# Reading a nanobody's interface with a DUF507 protein

The starting design is a nanobody (VHH) that lies across a mostly helical face of a DUF507 domain-containing protein from the Nitrospinae/Tectomicrobia group. Everything said here about structure and binding comes from computer prediction, not experiment.

Target sequence: MRIQKELIDRIAKKTVRSLIENNFIIWDDRPEKLEAIIHEIITEDLMVEDRLNEEVKMLLESRTKDYERDMMDYGRVFQMVKSKLVRERGLIL

Starting nanobody: QVKLQESGGGLVQPGGSLRLSCASSVPLSSLLIIGWYRQAPGKQRELVAGIIAGAYLIYADSVKGRFTISRDDAKNTVFLQMNSLTTEDTAVYYCNALVPKRYGTEDYWGQGTQVTVSS

Backbone model:
Amino acid sequence: MRIQKELIDRIAKKTVRSLIENNFIIWDDRPEKLEAIIHEIITEDLMVEDRLNEEVKMLLESRTKDYERDMMDYGRVFQMVKSKLVRERGLIL
Amino acid sequence: QVKLQESGGGLVQPGGSLRLSCASSVPLSSLLIIGWYRQAPGKQRELVAGIIAGAYLIYADSVKGRFTISRDDAKNTVFLQMNSLTTEDTAVYYCNALVPKRYGTEDYWGQGTQVTVSS
């Protein structure tokens, strides 16, 4: 994970405080429950790129496993495939 | 739904040539990978040649120098020029397209075209 868990916890706490204090939301339960929801959202958002990278890796490995890779710039092909998926899915990384 | 239609297969003598065509119902630019696979009786389907991300060509070692993949974007068509054919090239040849989806990817396959190399 790109960001330490403690930093994500701190971001979630500050976000909840800001939302409530600025009257963007009304939360009538313990703030820790909202903090946990936000923590999960941040964690999943950061994992989107990691999951995409693994998907591209698996696609290329399955399609080029038995063929010479020295005729292909793996890093360049990886980025071109990744970029095409980002555009088709509307991802923000 | 992507539809792929192969043509150009047939019977040819060793040393001969064939040109396969695959017409796509969608622009080739919307595809992540498009290419050719083949399956001989009793063998697993294998990649023959492909175009990755519209730009990078790959070939199986067994066909390098003999087969050439190419494309005509205006006709949404991919070609496989097969030269210097041997009996080992006898198989059903399938066009395959890999399409990016919002979630995952999806493979589309043509019905296949038979290539038979026999004296």

Numbering runs sequentially along each chain, with no antibody scheme. CDR1 touches the target's R63, V81 and K84, while CDR2 rests on its hydrophobic L60, V77 and M80. CDR3 reaches target L59, R63, E88 and R89, and the framework meets the target around Y67 and E68. Each round edits the baseline, meaning the best nanobody so far, and is compared with it.

## CDR1 and CDR2 along the target's helices

Round 1 is L31A, and predicted binding is stronger. This CDR1 position only grazes target K84, whether as leucine or alanine. The gains come elsewhere: binder S30 hydrogen-bonds to target E88, A53 settles against target V81, and Y56 hydrogen-bonds to the backbone of target D73. Trimming the side chain may let the loops seat differently. L31A enters the baseline.

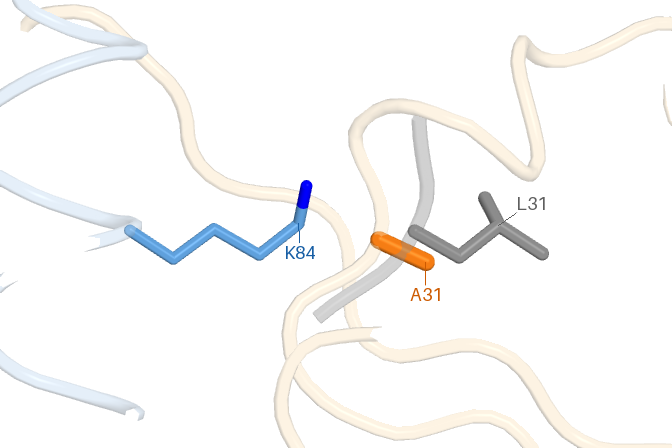
L31A beside target K84, with the old side chain in gray, the new one in orange and target residues in blue. Throughout, dashed lines are the polar contacts of just the one model drawn; the text goes by what most predictions agree on, which may be fewer bonds.

Round 2, Y56F in CDR2, weakens predicted binding. The tyrosine lies against target M72, R76, V77 and M80 and bonds to the D73 backbone. Phenylalanine, lacking the hydroxyl, keeps only V77, and the binder's new S30 and A53 contacts also go. In this pose the hydroxyl probably helps position the ring, so tyrosine stays.

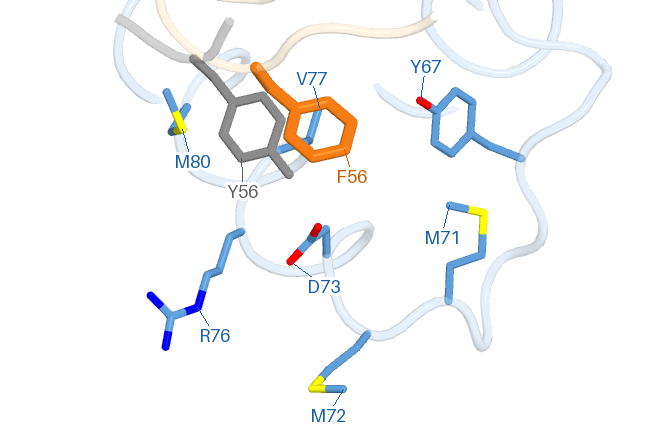
Y56F with target M72, D73, R76, V77 and M80.

## The polar contacts with target R63 and E88

With D107I in round 3, predicted binding is far weaker. The CDR3 aspartate forms a salt bridge with target R63, which isoleucine cannot do, and the variant has no reliable pose. That charge pair looks like an anchor for the interface, and the baseline keeps it.

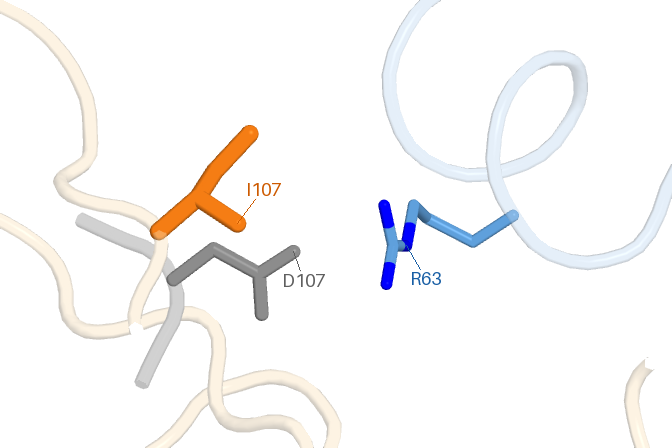
D107I next to target R63.

Round 4 tries S30Y, and predicted binding drops sharply. The small CDR1 serine hydrogen-bonds to target E88, whereas the tyrosine variant cannot be placed with confidence. Tyrosine also has a hydroxyl, but carries it much farther out on a large ring that may not fit here. The edit is dropped.

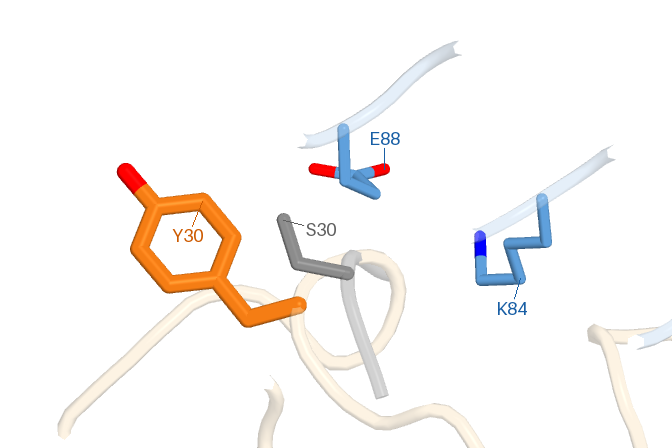
S30Y laid onto the earlier design's pose, with target K84 and E88.

Round 5 combines I33L, A55Y and D107G, for much weaker predicted binding. In the baseline, I33 in CDR1 leans on target R63, A55 in CDR2 brushes target M80, and D107 pairs with R63. No dependable pose emerges. Losing the salt bridge could be enough, given round 3, but the other two edits cannot be judged separately. None is kept.

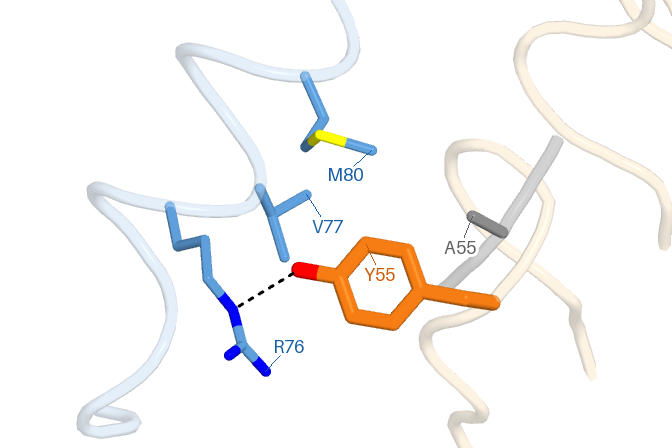
A55Y with target R76, V77 and M80.

S29L, I52A and D107T make up round 6, and predicted binding is again far weaker. Beforehand, S29 in CDR1 has a backbone hydrogen bond to target K84, and I52 in CDR2 sits on target V77. Afterward the pose is uncertain. Threonine is polar but cannot replace the charge of D107, a plausible cause that the accompanying edits leave unproven. The baseline stands.

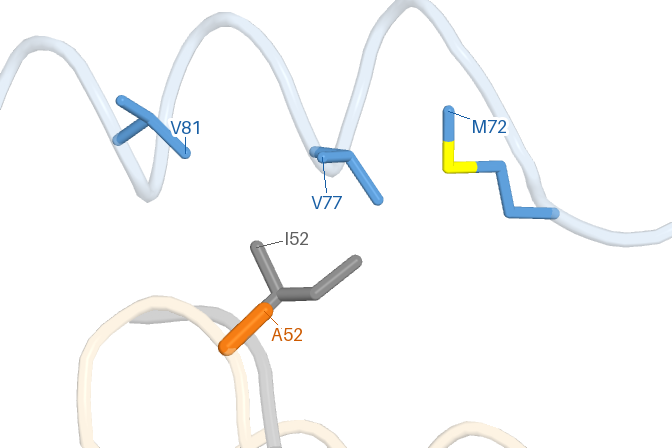
I52A laid onto the earlier design's pose, with target M72, V77 and V81.

## The CDR2 patch and its neighbors

Round 7 brings Y56R, G104F and T105S, leaving predicted binding about level. Arginine keeps only target M80 from the tyrosine's partners and puts a positive charge near target R76. In CDR3, F104 retains glycine's backbone bond to target R89. S105 hydrogen-bonds to target E55 and rests on L59, both of which threonine only skimmed. Binder I33 and A53 lose their hold on target R63 and V81. Gains and losses may cancel, and the set is not adopted.

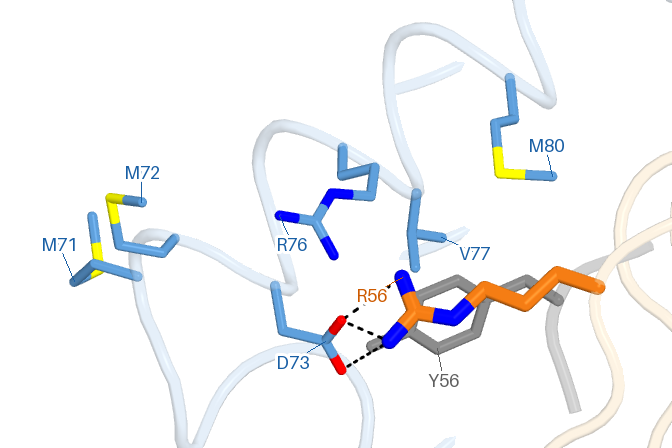
Y56R with target M72, D73, R76, V77 and M80.

Predicted binding weakens with Y56W in round 8. The pose shifts, and tryptophan lies on target T64, R69 and V77, giving up M72, R76, M80 and the D73 bond. Binder S30, A53 and N96 also lose their contacts with target E88, V81 and R63. The larger ring apparently cannot take tyrosine's place without moving the nanobody, so Y56 remains.

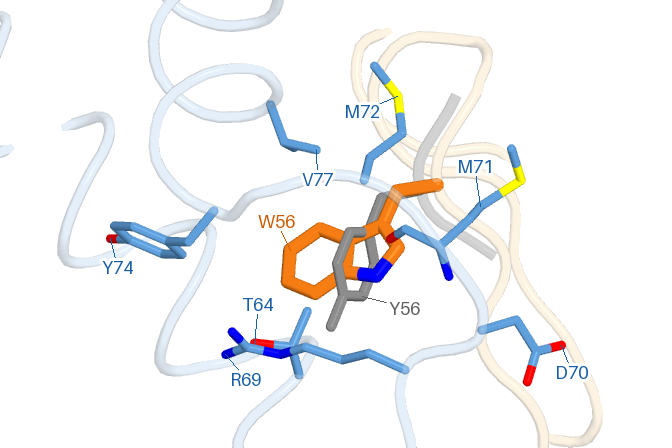
Y56W with the old binder laid onto the new pose, near target T64, R69, M72 and V77.

Round 9 is I33S, which gives weaker predicted binding. Isoleucine rests against target R63, whose long side chain offers a nonpolar surface below its charged tip. Serine finds no lasting contact, and the bond from binder S30 to target E88 disappears. It is probably too short and polar for this spot, and is discarded.

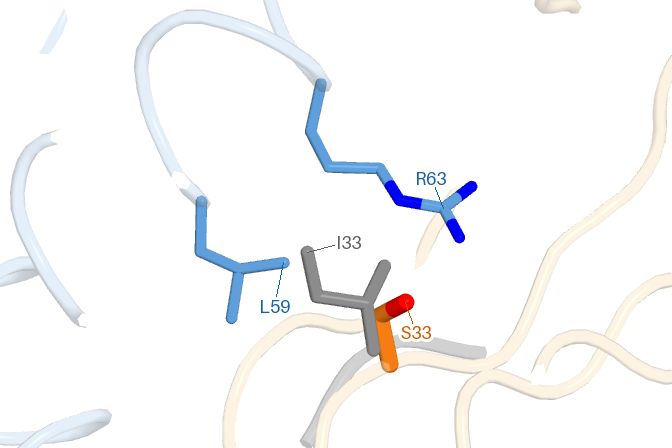
I33S with target L59 and R63.

A53V, in round 10, also lowers predicted binding. The CDR2 valine keeps alanine's contacts with target M80 and V81 and adds K84. However, binder I52 comes off target V77, and the hydrogen bonds from S30 and Y56 are lost. The extra bulk seems to prop the loop away from the surface, so alanine stays.

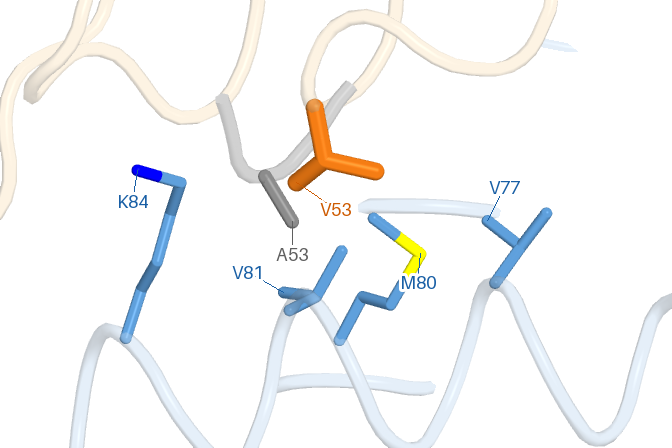
A53V among target V77, M80, V81 and K84.

## CDR3 near target R89

In round 11, P100F makes predicted binding weaker. Proline fits against target L85 and E88, while phenylalanine reaches only E88, and binder S30 loses its bond to that residue. Proline's compact ring and restricted backbone likely suit this stretch better than a larger hydrophobe. It is retained.

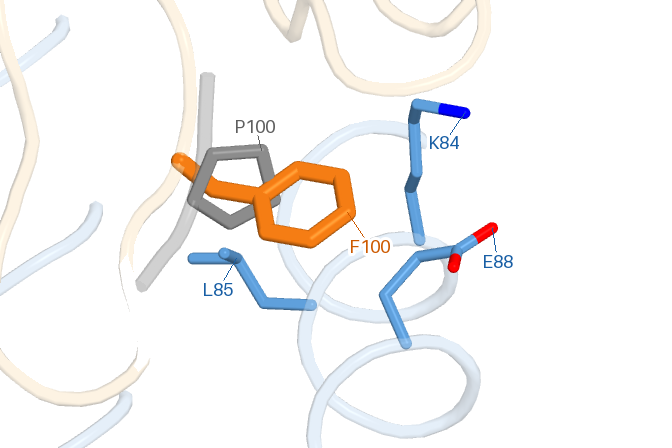
P100F with target K84, L85 and E88.

Round 12, T105N, leaves predicted binding essentially unchanged. Threonine only skims target E55, L59 and R89, whereas asparagine hydrogen-bonds to both E55 and R89. Binder I33 also gains target L59, and R102 bonds to the R89 backbone. These additions do not explain the flat result, though exposed hydrogen bonds often gain little over bonds to water. The baseline keeps threonine.

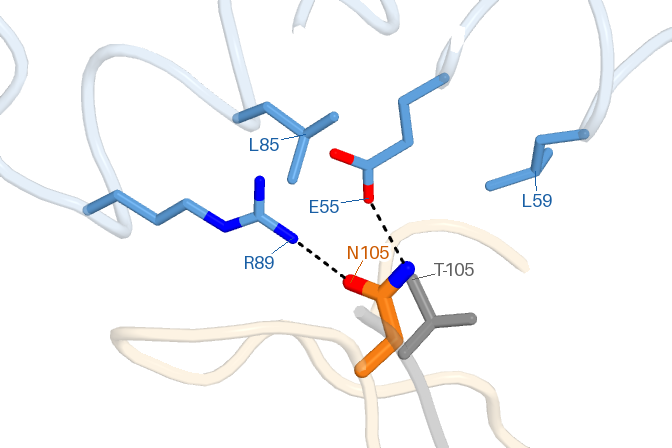
T105N with target E55, L59, L85 and R89.

Round 13 introduces K101P, and predicted binding is far weaker. The lysine hydrogen-bonds to target R89 through its backbone. Proline makes no stable contact, and binder L98 slips off target R63. Since proline has no backbone NH and limits the shapes a loop can adopt, the cause is plausibly in the main chain. It is not carried forward.

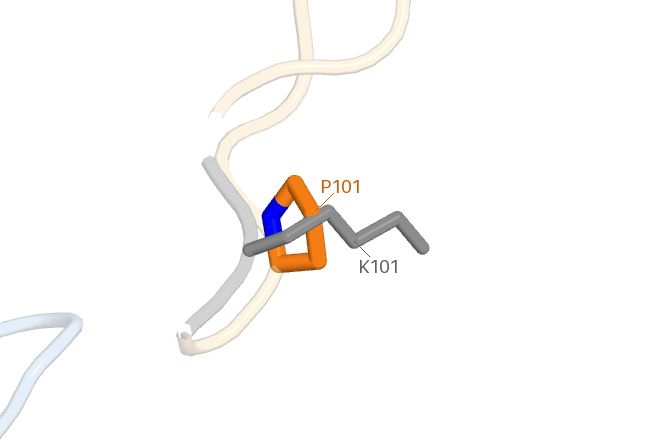
K101P, with no target residue close enough to be drawn.

## Around target K84 and the E68 edge

G54E is the edit in round 14, and predicted binding strengthens. The CDR2 glycine scarcely reaches target K84. Glutamate lies along that lysine and forms a salt bridge with it. No other contacts change, so supplying an opposite charge within reach is the likely reason. G54E joins L31A in the baseline.

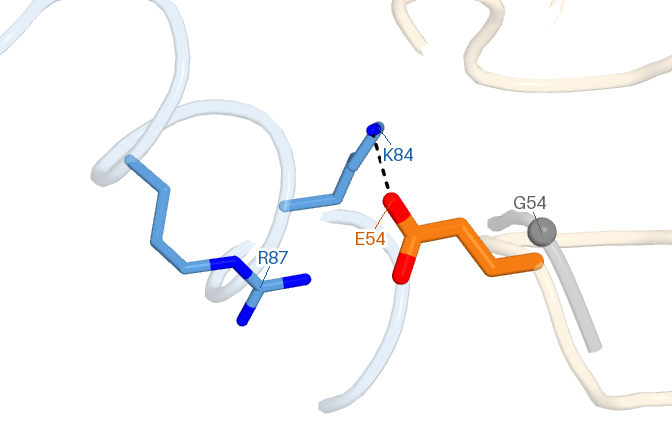
G54E with target K84 and R87.

Round 15 combines A31L, L32I and Y56F, and predicted binding is stronger. The pose shifts. The restored L31 makes a backbone hydrogen bond to target K84, which alanine only grazed. I32 keeps leucine's contacts with target K84 and L85 and adds L59 and V81. F56 leaves the tyrosine's site, losing the D73 bond, and lies on target E68 and M72.

Around these edits, binder A55 settles on target M80, I58 meets target E68, and framework D61 forms a salt bridge with target K65. Binder S30 loses target E88 and I52 loses V77, while E54 stops lying along K84 but keeps its salt bridge.

All three edits enter the baseline, and none can be credited alone. One reverses round 1 and another weakened predicted binding in round 2, which suggests that their value depends on the neighboring residues and the pose.

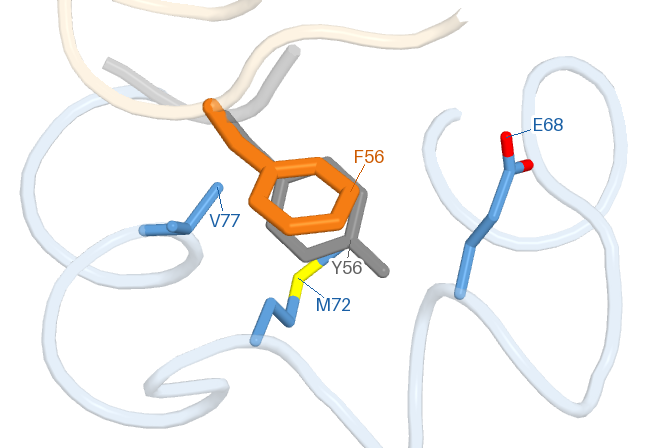
Y56F with the old binder laid onto the new pose, near target E68, M72 and V77.

Round 16 applies I32L, F56Y and K101S, and predicted binding falls steeply. L32 holds target K84 and L85 but loses L59 and V81, and Y56 trades target E68 for V77 while keeping M72. S101 preserves the backbone bond to target R89. Binder I58, D61 and P100 lose target E68, K65 and L85, respectively. The two reversals may undo the new fit, though a cost from K101S cannot be excluded. All are dropped.

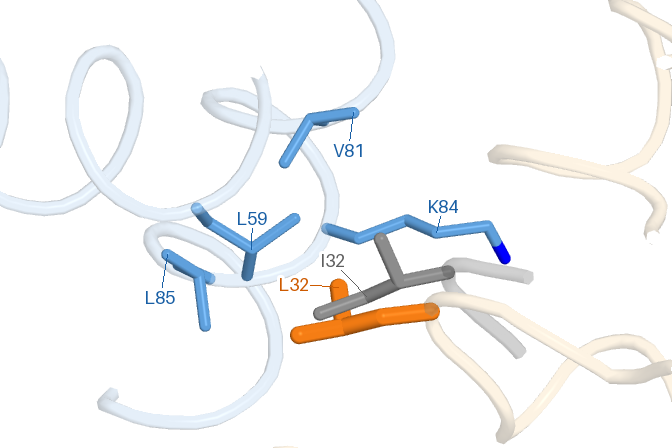
I32L with target L59, V81, K84 and L85.

For A55S, I58L and R102L in round 17, predicted binding is much the same. S55 touches target M80 as alanine does, and L58 adds target T64 to isoleucine's contact with E68. In CDR3, L102 keeps the backbone bond to target R89 and also leans on that residue. The existing contacts survive, which may be why little changes. The baseline stays.

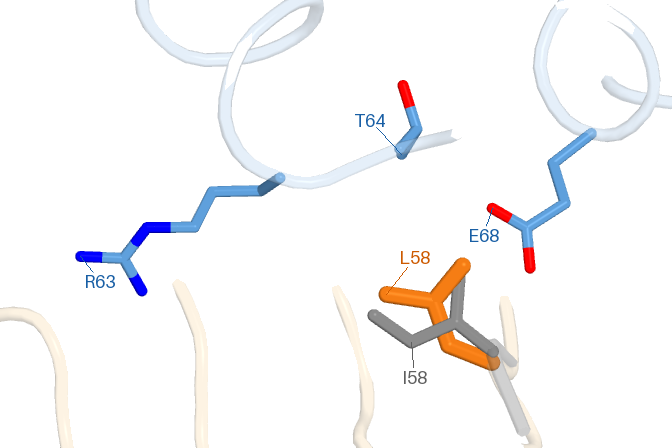
I58L with target R63, T64 and E68.

Round 18, L31W, yields weaker predicted binding. Both residues bond to target K84 through the backbone, and the large ring adds no contact. The contacts alone do not account for the decline. Leucine is kept.

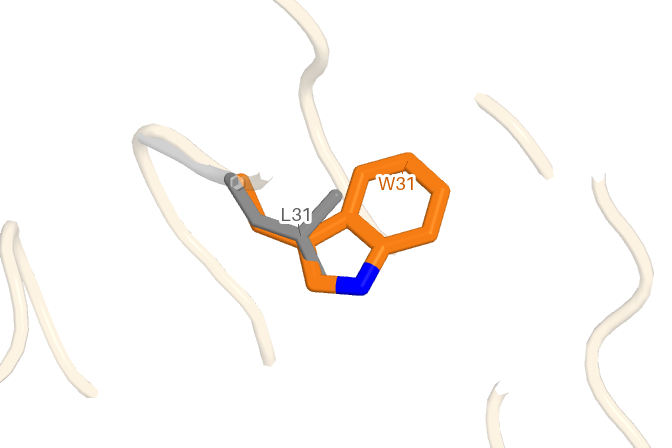
L31W, with no target residue near enough to be drawn.

Round 19 is I58T, with no real change in predicted binding. Threonine replaces isoleucine's packing against target E68 with a hydrogen bond, while the salt bridge from binder D61 to target K65 is lost. This edge seems to accept either polar or nonpolar contact, and the edit is not adopted.

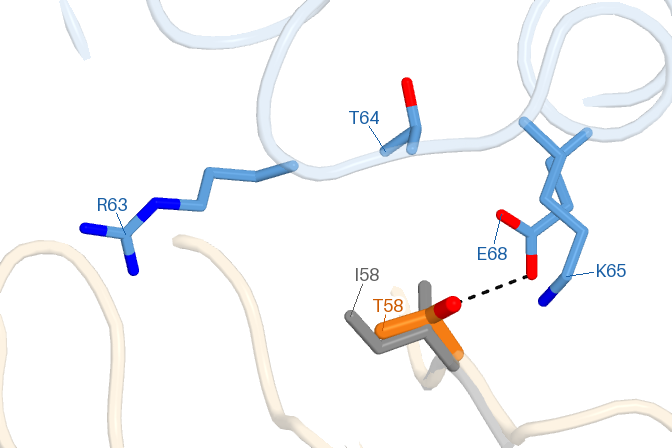
I58T with target R63, T64, K65 and E68.

## The interface as a whole

The best design is the baseline from round 15, which differs from the start by L32I, G54E and Y56F. Its predicted binding is far stronger than the starting nanobody's, and its modelled interface is moderately confident.

Final nanobody: QVKLQESGGGLVQPGGSLRLSCASSVPLSSLIIIGWYRQAPGKQRELVAGIIAEAFLIYADSVKGRFTISRDDAKNTVFLQMNSLTTEDTAVYYCNALVPKRYGTEDYWGQGTQVTVSS

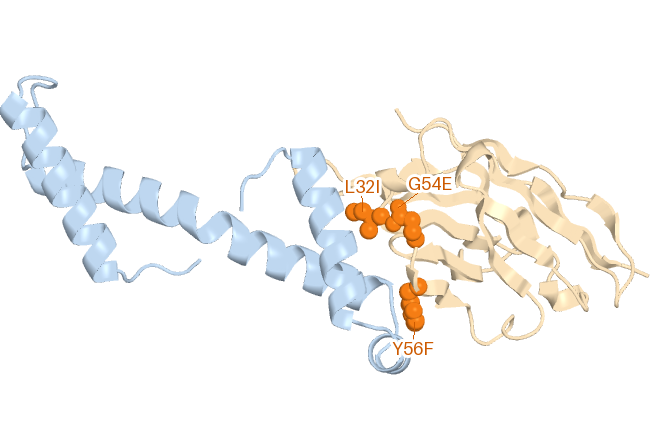
The whole final complex, with the target in pale blue, the binder in pale orange and side chains that differ from the start as orange spheres.

The predictions favor acidic partners for two of the target's basic residues: binder D107 for R63 and E54 for K84. Every variant without D107 loses a reliable pose. Nearby, they favor medium-sized hydrophobes, with binder I33 and L98 against target R63 and I32 across target L59, V81, K84 and L85. Phenylalanine at binder position 56 is favored in the company of L31, I32 and E54, whereas tyrosine does better in the earlier pose.

Backbone hydrogen bonds carry much of the rest, from binder S29 and L31 to target K84 and from K101, R102 and G104 to target R89. The predictions favor preserving that CDR3 shape, with proline at 100 but not at 101. They disfavor large aromatics at binder positions 30, 31 and 100, tryptophan at 56, valine in place of A53 and serine in place of I33. Binder positions 58 and 105 look more forgiving, but their extra hydrogen bonds bring no predicted gain.